# Mutating a minibinder against a DUF402 domain-containing protein

The target is a DUF402 domain-containing protein from Chloroflexota; the sequence shown may be one domain of it.

Target sequence: MHGREVWRYRGRVLERQPQRVLLEAFFDRAEMPFFGLVLRPGDRFLEAYFGDRWYNIFEIHDRDTDALKAWYANITRPAEIGTETIAYVDLALDLLIYPDGQQKVLDEEEFAALPLSQEERLQALAALGELQTHTASPQGLALLSGLRSLFRP

The site consists mostly of β-strands and their connecting loops, with many aromatic and charged side chains. The binder has 63 residues and meets it with an N-terminal strand, two helices and the loop between them.

Starting binder: MIKPIIDLPESEGETEEERAERRRRDALEAAEAAKQDPYDENSQGIPFYRKYLKERGLPDPRQ

Predicted complex (target, then binder):
Amino acid sequence: MHGREVWRYRGRVLERQPQRVLLEAFFDRAEMPFFGLVLRPGDRFLEAYFGDRWYNIFEIHDRDTDALKAWYANITRPAEIGTETIAYVDLALDLLIYPDGQQKVLDEEEFAALPLSQEERLQALAALGELQTHTASPQGLALLSGLRSLFRP
Amino acid sequence: MIKPIIDLPESEGETEEERAERRRRDALEAAEAAKQDPYDENSQGIPFYRKYLKERGLPDPRQ
């Protein structure tokens, strides 16, 4: 019943456009190893959501030093951005991007098992490919920093 | 899956010092929440915890 689970949390809006929201939130689970990283309670997350793209993307900073730990993108249906809420449907695929540019795709098997239409599947895979291509170079990674470049026309 | 996010006051107009203090306070609140209810569905970190459990083959108490 993964598609019926609902969870809610608060984020502070840093920037808002009709189809894009940048918010700040803080990691609120116990310290855990996470695919070669260590996520710690209090780590600062920048989170970009899009009403017209098939992903969101987070930028994770250490709670003590504010150093970049990773970018983490979720492949989703485009978000429904309201005045008080953002909602989206997660499609299981995730892309973890390390500070040195190495990448790891997560949960490909779960994604393959989802009952998606051909159009939805193509959109999700195109989004993953776009992210991978954009972040495959140092120039692409540098443009991601702070996520604010995603909010310029 | 639905992920409602409640808007909080924007940080525009903050000085650097005010922003640093707010971030420290928000980080402390998140760390305190992490101690009190590891399975609270109203949690930013839950999706990461679930992937951690799956990667290790551990049961997810919410399934």

Nothing here is tested experimentally: all structures and all effects on binding are model predictions. A script chooses the mutations, and each mutant is built on, and compared with, the best design so far. Residues written like R29 belong to the target unless identified as the binder's.

## S to A at position 43

Binder S43, in the loop between the helices, hydrogen-bonds to D28 and R29 and pairs its backbone with R8. What is modeled here is a change to alanine, and it appears to enhance binding. The mutation is carried forward.

Alanine rests against R29 and makes none of those bonds. The contacts do not explain the gain, though they suggest the hydroxyl is dispensable.

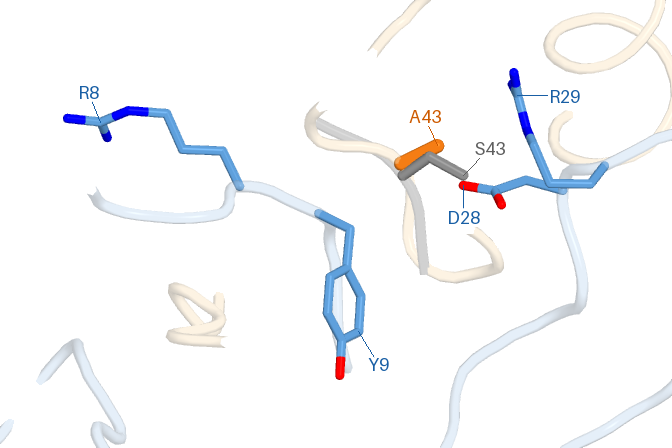
S to A at position 43 near target R8, Y9, D28 and R29, with the old side chain gray, the new one orange and target residues blue. Throughout, dashed lines are the polar contacts of just the one model drawn; the text counts only contacts that most of the models share.

## R to I at position 22 and I to Y at position 46

Binder R22, in the first helix, forms a salt bridge with E24 and lies against R12. Binder I46, in the second, only grazes W7 and R29. Once both mutations are introduced, the predicted interaction weakens sharply.

The mutant cannot be placed reliably on the target. Losing the salt bridge or adding a bulky ring could be responsible.

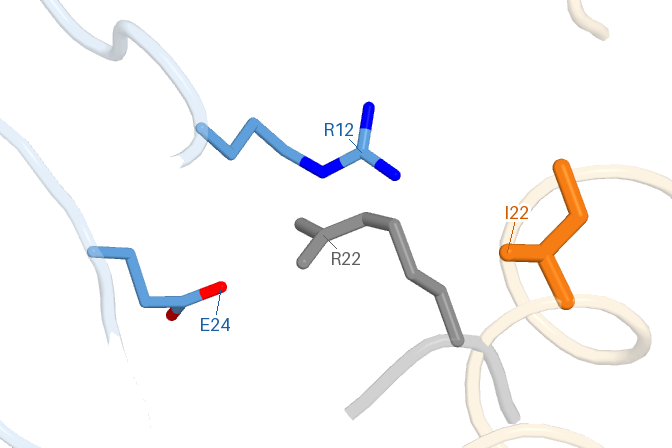
R to I at position 22 near target R12 and E24, with the mutant laid onto the earlier pose.

## K to Q at position 51

Binder K51, in the second helix, touches F34 and forms salt bridges with D94 and D107. The glutamine mutant is predicted to be a much worse binder than the best design so far.

Glutamine contacts F34 and F35, but both salt bridges disappear and the binder shifts. The two aspartates probably favor a positive partner, which a neutral amide cannot supply.

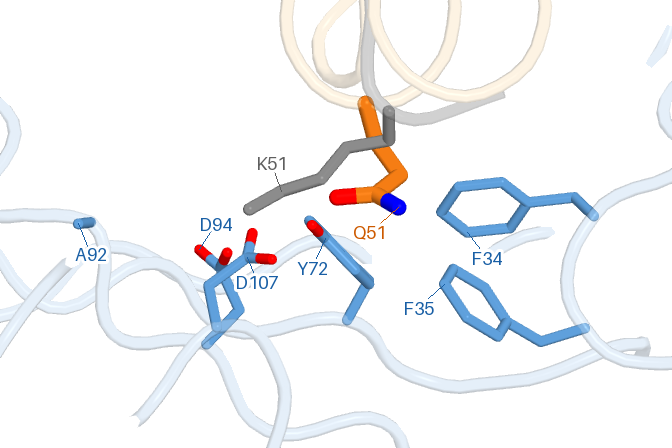
K to Q at position 51 near target F34, F35, Y72, D94 and D107.

## E to I at position 55

Binder E55, late in the second helix, lies against F35. All told, the isoleucine mutant is expected to bind far more weakly.

No reliable pose emerges, so the cause is unclear. A hydrophobic residue might seem suited to F35, but a β-branched one may fit this helix poorly.

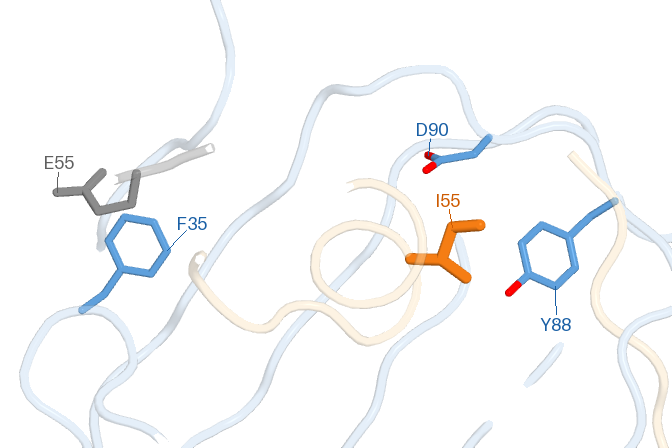
E to I at position 55 near target F35, Y88 and D90, with the mutant laid onto the earlier pose.

## P to T at position 38

Binder P38, in the loop between the helices, hydrogen-bonds to R29 through its backbone. Threonine is modeled in its place and appears to impair binding.

The new residue makes no lasting contact, and binder I5 loses its backbone pairing with W7. Proline's rigidity may hold the loop in a shape that R29 can engage.

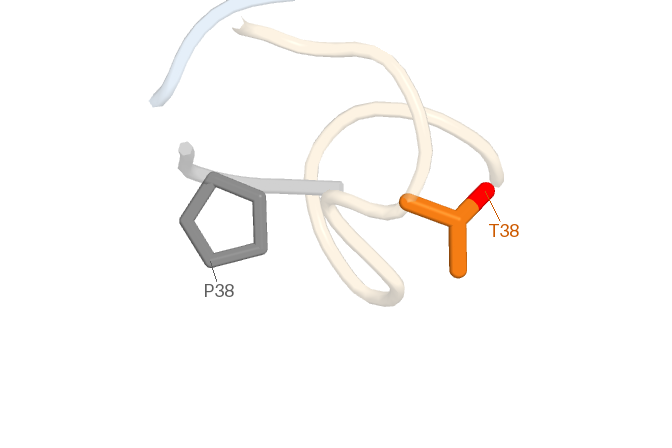
P to T at position 38, with the old binder laid onto the new pose and no target residue close enough to draw.

## I to V at position 5 and K to A at position 51

Binder I5, in the strand, touches V6, R8 and T85 and pairs with W7. Binder K51 bridges D94 and D107. With both mutations introduced, the computed interaction weakens.

Valine pairs with E84 instead and touches L23, T85 and I86, suggesting a repositioned strand. Alanine contacts F34 and F35 without salt bridges. This fits a need for positive charge at position 51, although the two effects cannot be separated.

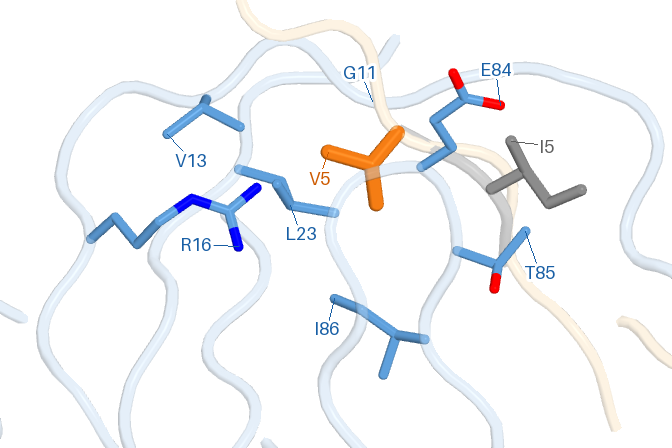
I to V at position 5 near target L23, E84, T85 and I86, with the old binder laid onto the new pose.

## P to K at position 47

Binder P47, early in the second helix, has no consistent target contact in the best design so far. The lysine mutant is predicted to be the better binder, and it is carried forward.

Lysine lies along W7, hydrogen-bonds to N74 and forms salt bridges with D90 and D94. Its hydrocarbon stem suits the aromatic ring and its charged tip suits the acidic patch, which likely explains the gain. Binder P4 also gains backbone pairing with Y88.

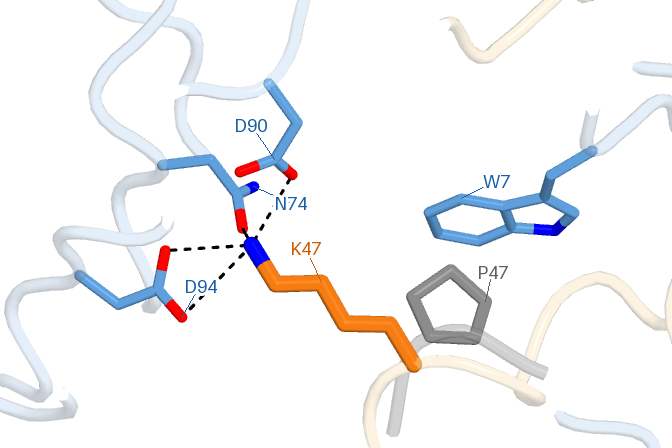
P to K at position 47 near target W7, N74, D90 and D94.

## I to L at position 6

Binder I6, in the strand, nestles among Y9, L23, Y49, I86 and Y88 and pairs with the I86 backbone. Overall, the leucine mutant is predicted to bind more weakly.

Leucine only brushes G11 and E84, and binder I2 loses its backbone bond to D90. The two side chains are isomers, so shape probably matters: β-branched isoleucine favors strands and may fit this hydrophobic cluster better.

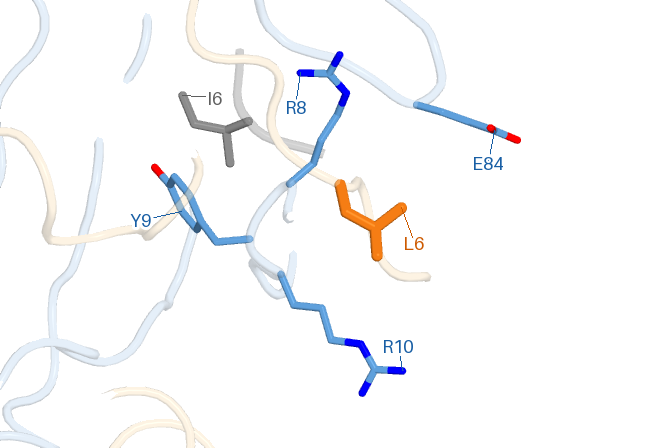
I to L at position 6 near target R8, Y9, R10 and E84, with the old binder laid onto the new pose.

## G to N at position 45

Binder G45, just before the second helix, hydrogen-bonds to D28 through its backbone. The modeled change is to asparagine, and it appears to impair binding severely.

Asparagine still bonds to D28 and adds contacts with F27 and R29, but the binder strand loses backbone bonds to Y88 and D90. A side chain here may crowd the target loop and disturb the fit farther away.

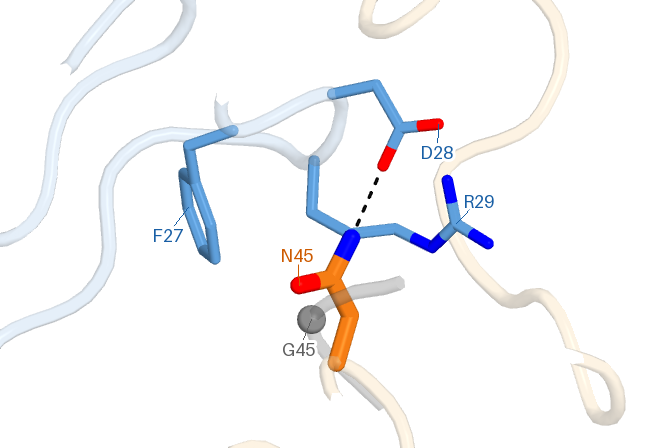
G to N at position 45 near target F27, D28 and R29.

## M to Q at position 1 and K to I at position 3

Binder M1 touches V89 and L114, and both it and binder K3 make backbone bonds with E5. Once the two mutations are in place, the predicted interaction weakens.

Glutamine pairs with Y88, while isoleucine pairs with I86 and touches Y9, Y49 and Y88, former partners of binder I6. The strand seems to slip out of register, though neither mutation can be singled out.

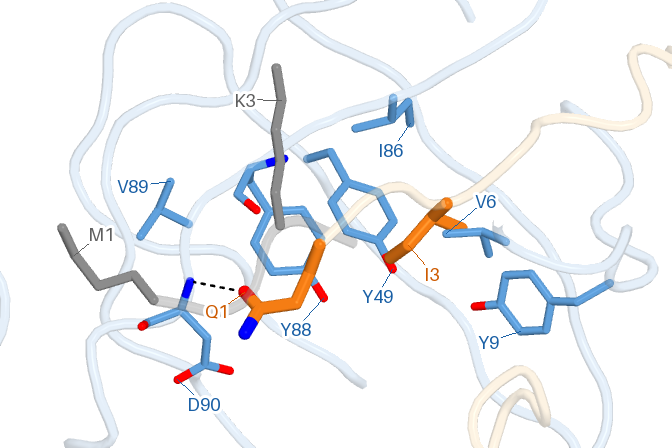
M to Q at position 1 and K to I at position 3 near target Y9, Y49, I86 and Y88, with the old binder laid onto the new pose.

## A to E at position 30

Binder A30, in the first helix, sits against F26 and D28. The glutamate mutant is computed to be a far worse binder than the best design so far.

Glutamate hardly reaches D28 and R29, the binder shifts, and strand bonds to Y88 and D90 are lost. The space is probably too tight for a larger side chain, and repulsion from D28 may add to the cost.

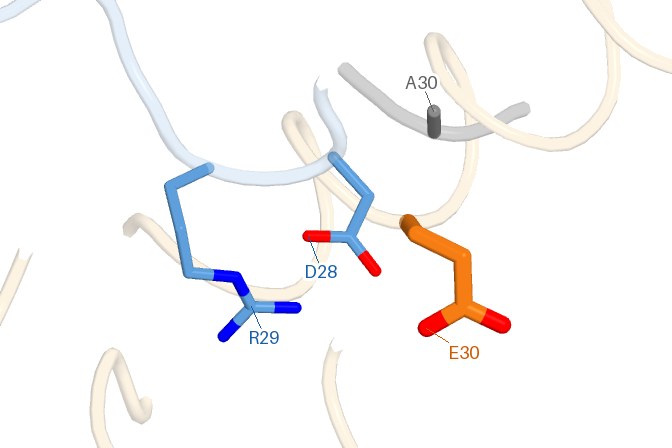
A to E at position 30 near target D28 and R29, with the old binder laid onto the new pose.

## R to I at position 23

Binder R23, in the first helix, forms a salt bridge with E24 and lies against F26 and the like-charged R44. On balance, the isoleucine mutant is expected to bind more weakly.

Only the F26 contact remains. The salt bridge and arginine's reach apparently outweigh any repulsion from R44.

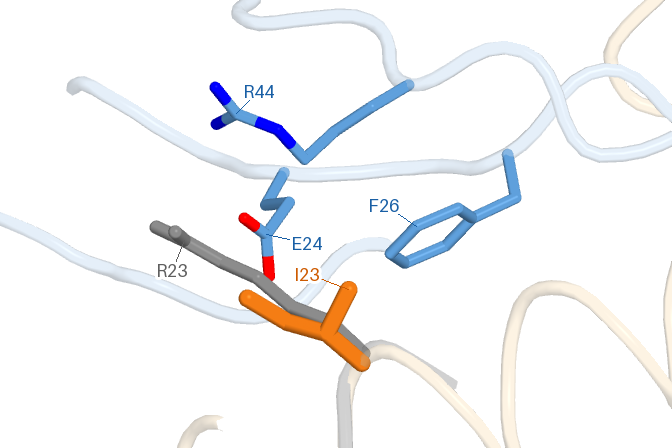
R to I at position 23 near target E24, F26 and R44.

## Q to Y at position 44

Binder Q44, in the loop between the helices, touches Y9 and A25 and hydrogen-bonds to E47 and, through its backbone, D28. Tyrosine is modeled here and appears to impair binding greatly.

It keeps both bonds and touches A25, F26, F27, F45 and E47, but loses Y9, while binder P4 unpairs from Y88. Despite its added contacts, the ring may be too bulky to let the rest of the binder settle.

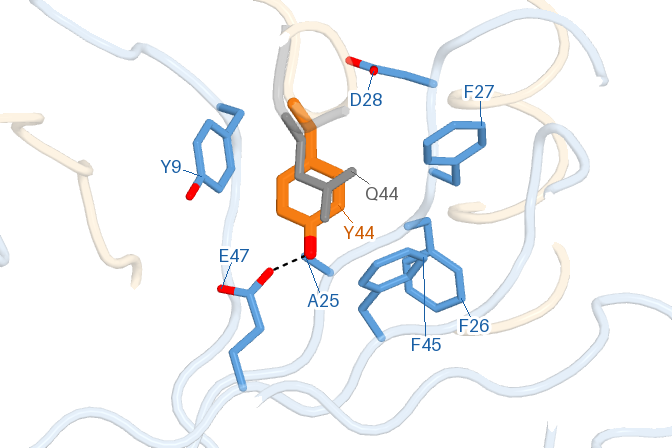
Q to Y at position 44 near target Y9, A25, F26, F27, F45 and E47.

## P to T at position 4 and P to V at position 9

Both prolines lie in the binder strand. Binder P4 touches W7 and pairs with Y88, and binder P9 touches R10. Once both mutations are introduced, the predicted interaction strengthens, and both are carried forward.

Threonine keeps the Y88 pairing and touches Y9. Valine touches R10 and R12 and adds backbone bonds with G11 and V13, while binder K3 gains one with W7. Unlike proline, these β-branched residues have a backbone NH and favor strands, which plausibly improves pairing. Their individual contributions are unknown.

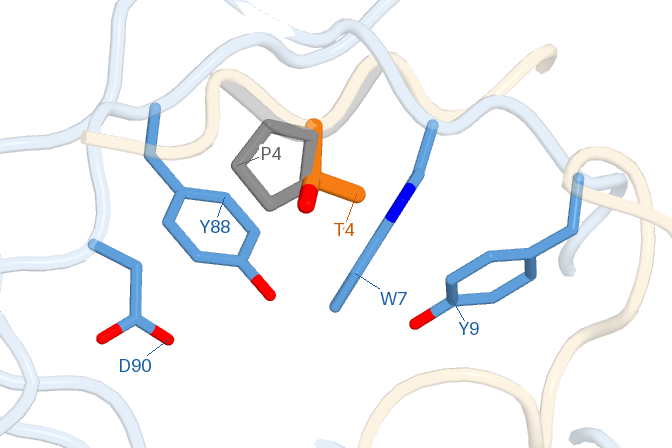
P to T at position 4 near target W7, Y9, Y88 and D90.

## A to L at position 30 and Y to Q at position 49

Binder A30 sits against F26 and D28, and binder Y49, in the second helix, against R29 and M32. This double mutant is predicted to be a much worse binder than the best design so far.

Leucine touches D28 but not F26, glutamine keeps tyrosine's partners, and binder S11 and D26 lose their hold on R12. Crowding at position 30 would agree with the glutamate result, but removing the aromatic ring may also matter.

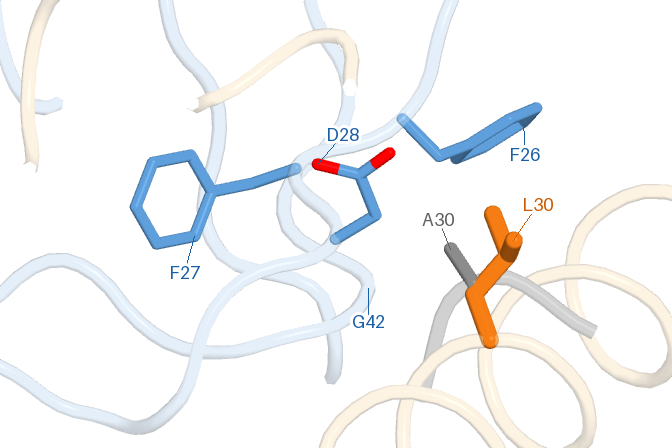
A to L at position 30 near target F26, F27, D28 and G42.

## K to G at position 54

Binder K54, in the second helix, forms salt bridges with D107 and E110. All told, the glycine mutant is computed to bind more weakly.

Glycine makes no persistent contact. The missing salt bridges are the likely cause, perhaps along with a less stable helix.

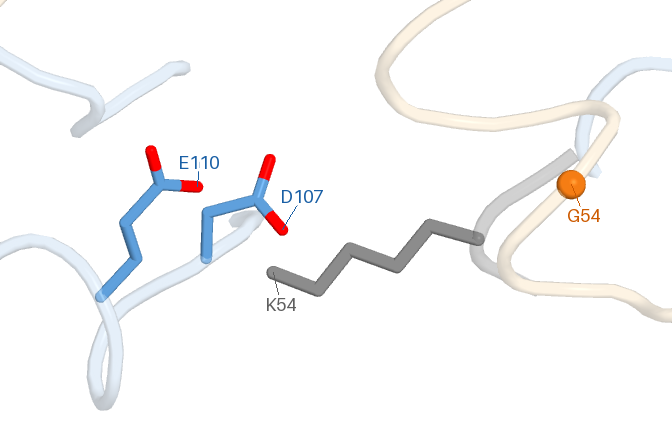
K to G at position 54 near target D107 and E110.

## A to E at position 34 and I to Y at position 46

Binder A34, in the first helix, touches D28, R29 and P41, and binder I46 touches W7. Modeled together, the two mutations appear to impair binding severely.

Glutamate trades P41 for target A30 and puts a negative charge beside D28. Tyrosine still touches W7, but binder E41 no longer does. Both mutants with tyrosine at position 46 fare much worse, which casts suspicion on it, but it is never tried alone.

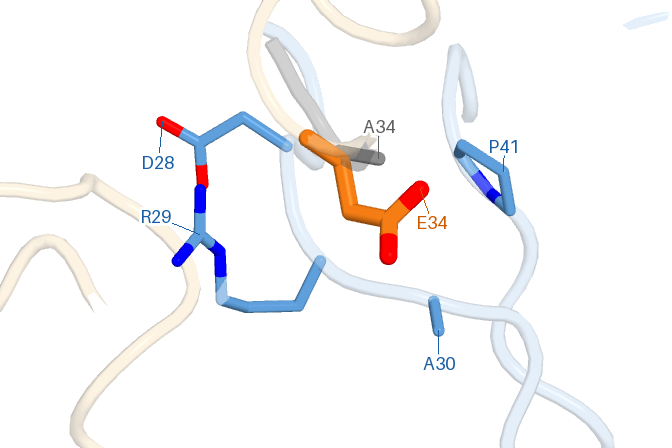
A to E at position 34 near target D28, R29, A30 and P41.

## I to V at position 2 and Q to K at position 36

Binder I2 touches E5 and W7 and pairs with the D90 backbone. Binder Q36, in a loop, has no regular target contact. With both mutations introduced, the predicted interaction is essentially unaltered, and neither is carried forward.

Valine keeps all of isoleucine's contacts, and lysine finds no partner. Both positions seem to tolerate these changes.

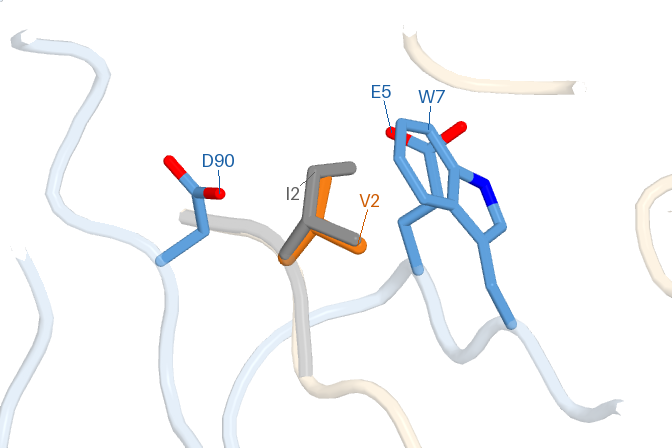
I to V at position 2 near target E5, W7 and D90.

## The final design

The best design overall carries S to A at position 43, P to K at position 47, P to T at position 4 and P to V at position 9. It is predicted to bind far better than the starting binder, with a confidently modeled interface.

Final binder: MIKTIIDLVESEGETEEERAERRRRDALEAAEAAKQDPYDENAQGIKFYRKYLKERGLPDPRQ

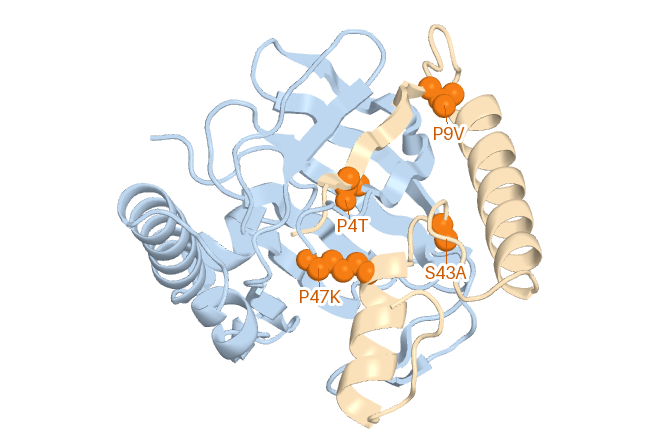
The whole final complex, with the target pale blue, the binder pale orange and the side chains that differ from the start shown as orange spheres.

## What this target wants from a binder

The predictions favor a binder strand that pairs with the target on both sides, from E5 to V13 and from E84 to D90. β-branched residues suit it: isoleucine at position 6 against Y9, L23 and Y49, and threonine and valine together in place of prolines at positions 4 and 9.

They also favor lysines at binder positions 47, 51 and 54, facing the acidic D90, D94, D107 and E110, and arginine at position 23, facing E24. Binder F48 sits among F27, F34, L39, F45, F58 and Y72 and looks like a hydrophobic anchor, although it is never mutated.

Around the target stretch from F26 to R29, the predictions favor alanine at binder positions 30 and 43, glycine at 45, glutamine at 44 and proline at 38. They argue against added bulk at positions 30, 44 and 45, neutral replacements for the salt-bridging lysines, isoleucine at position 55, and changes that pull the strand out of register.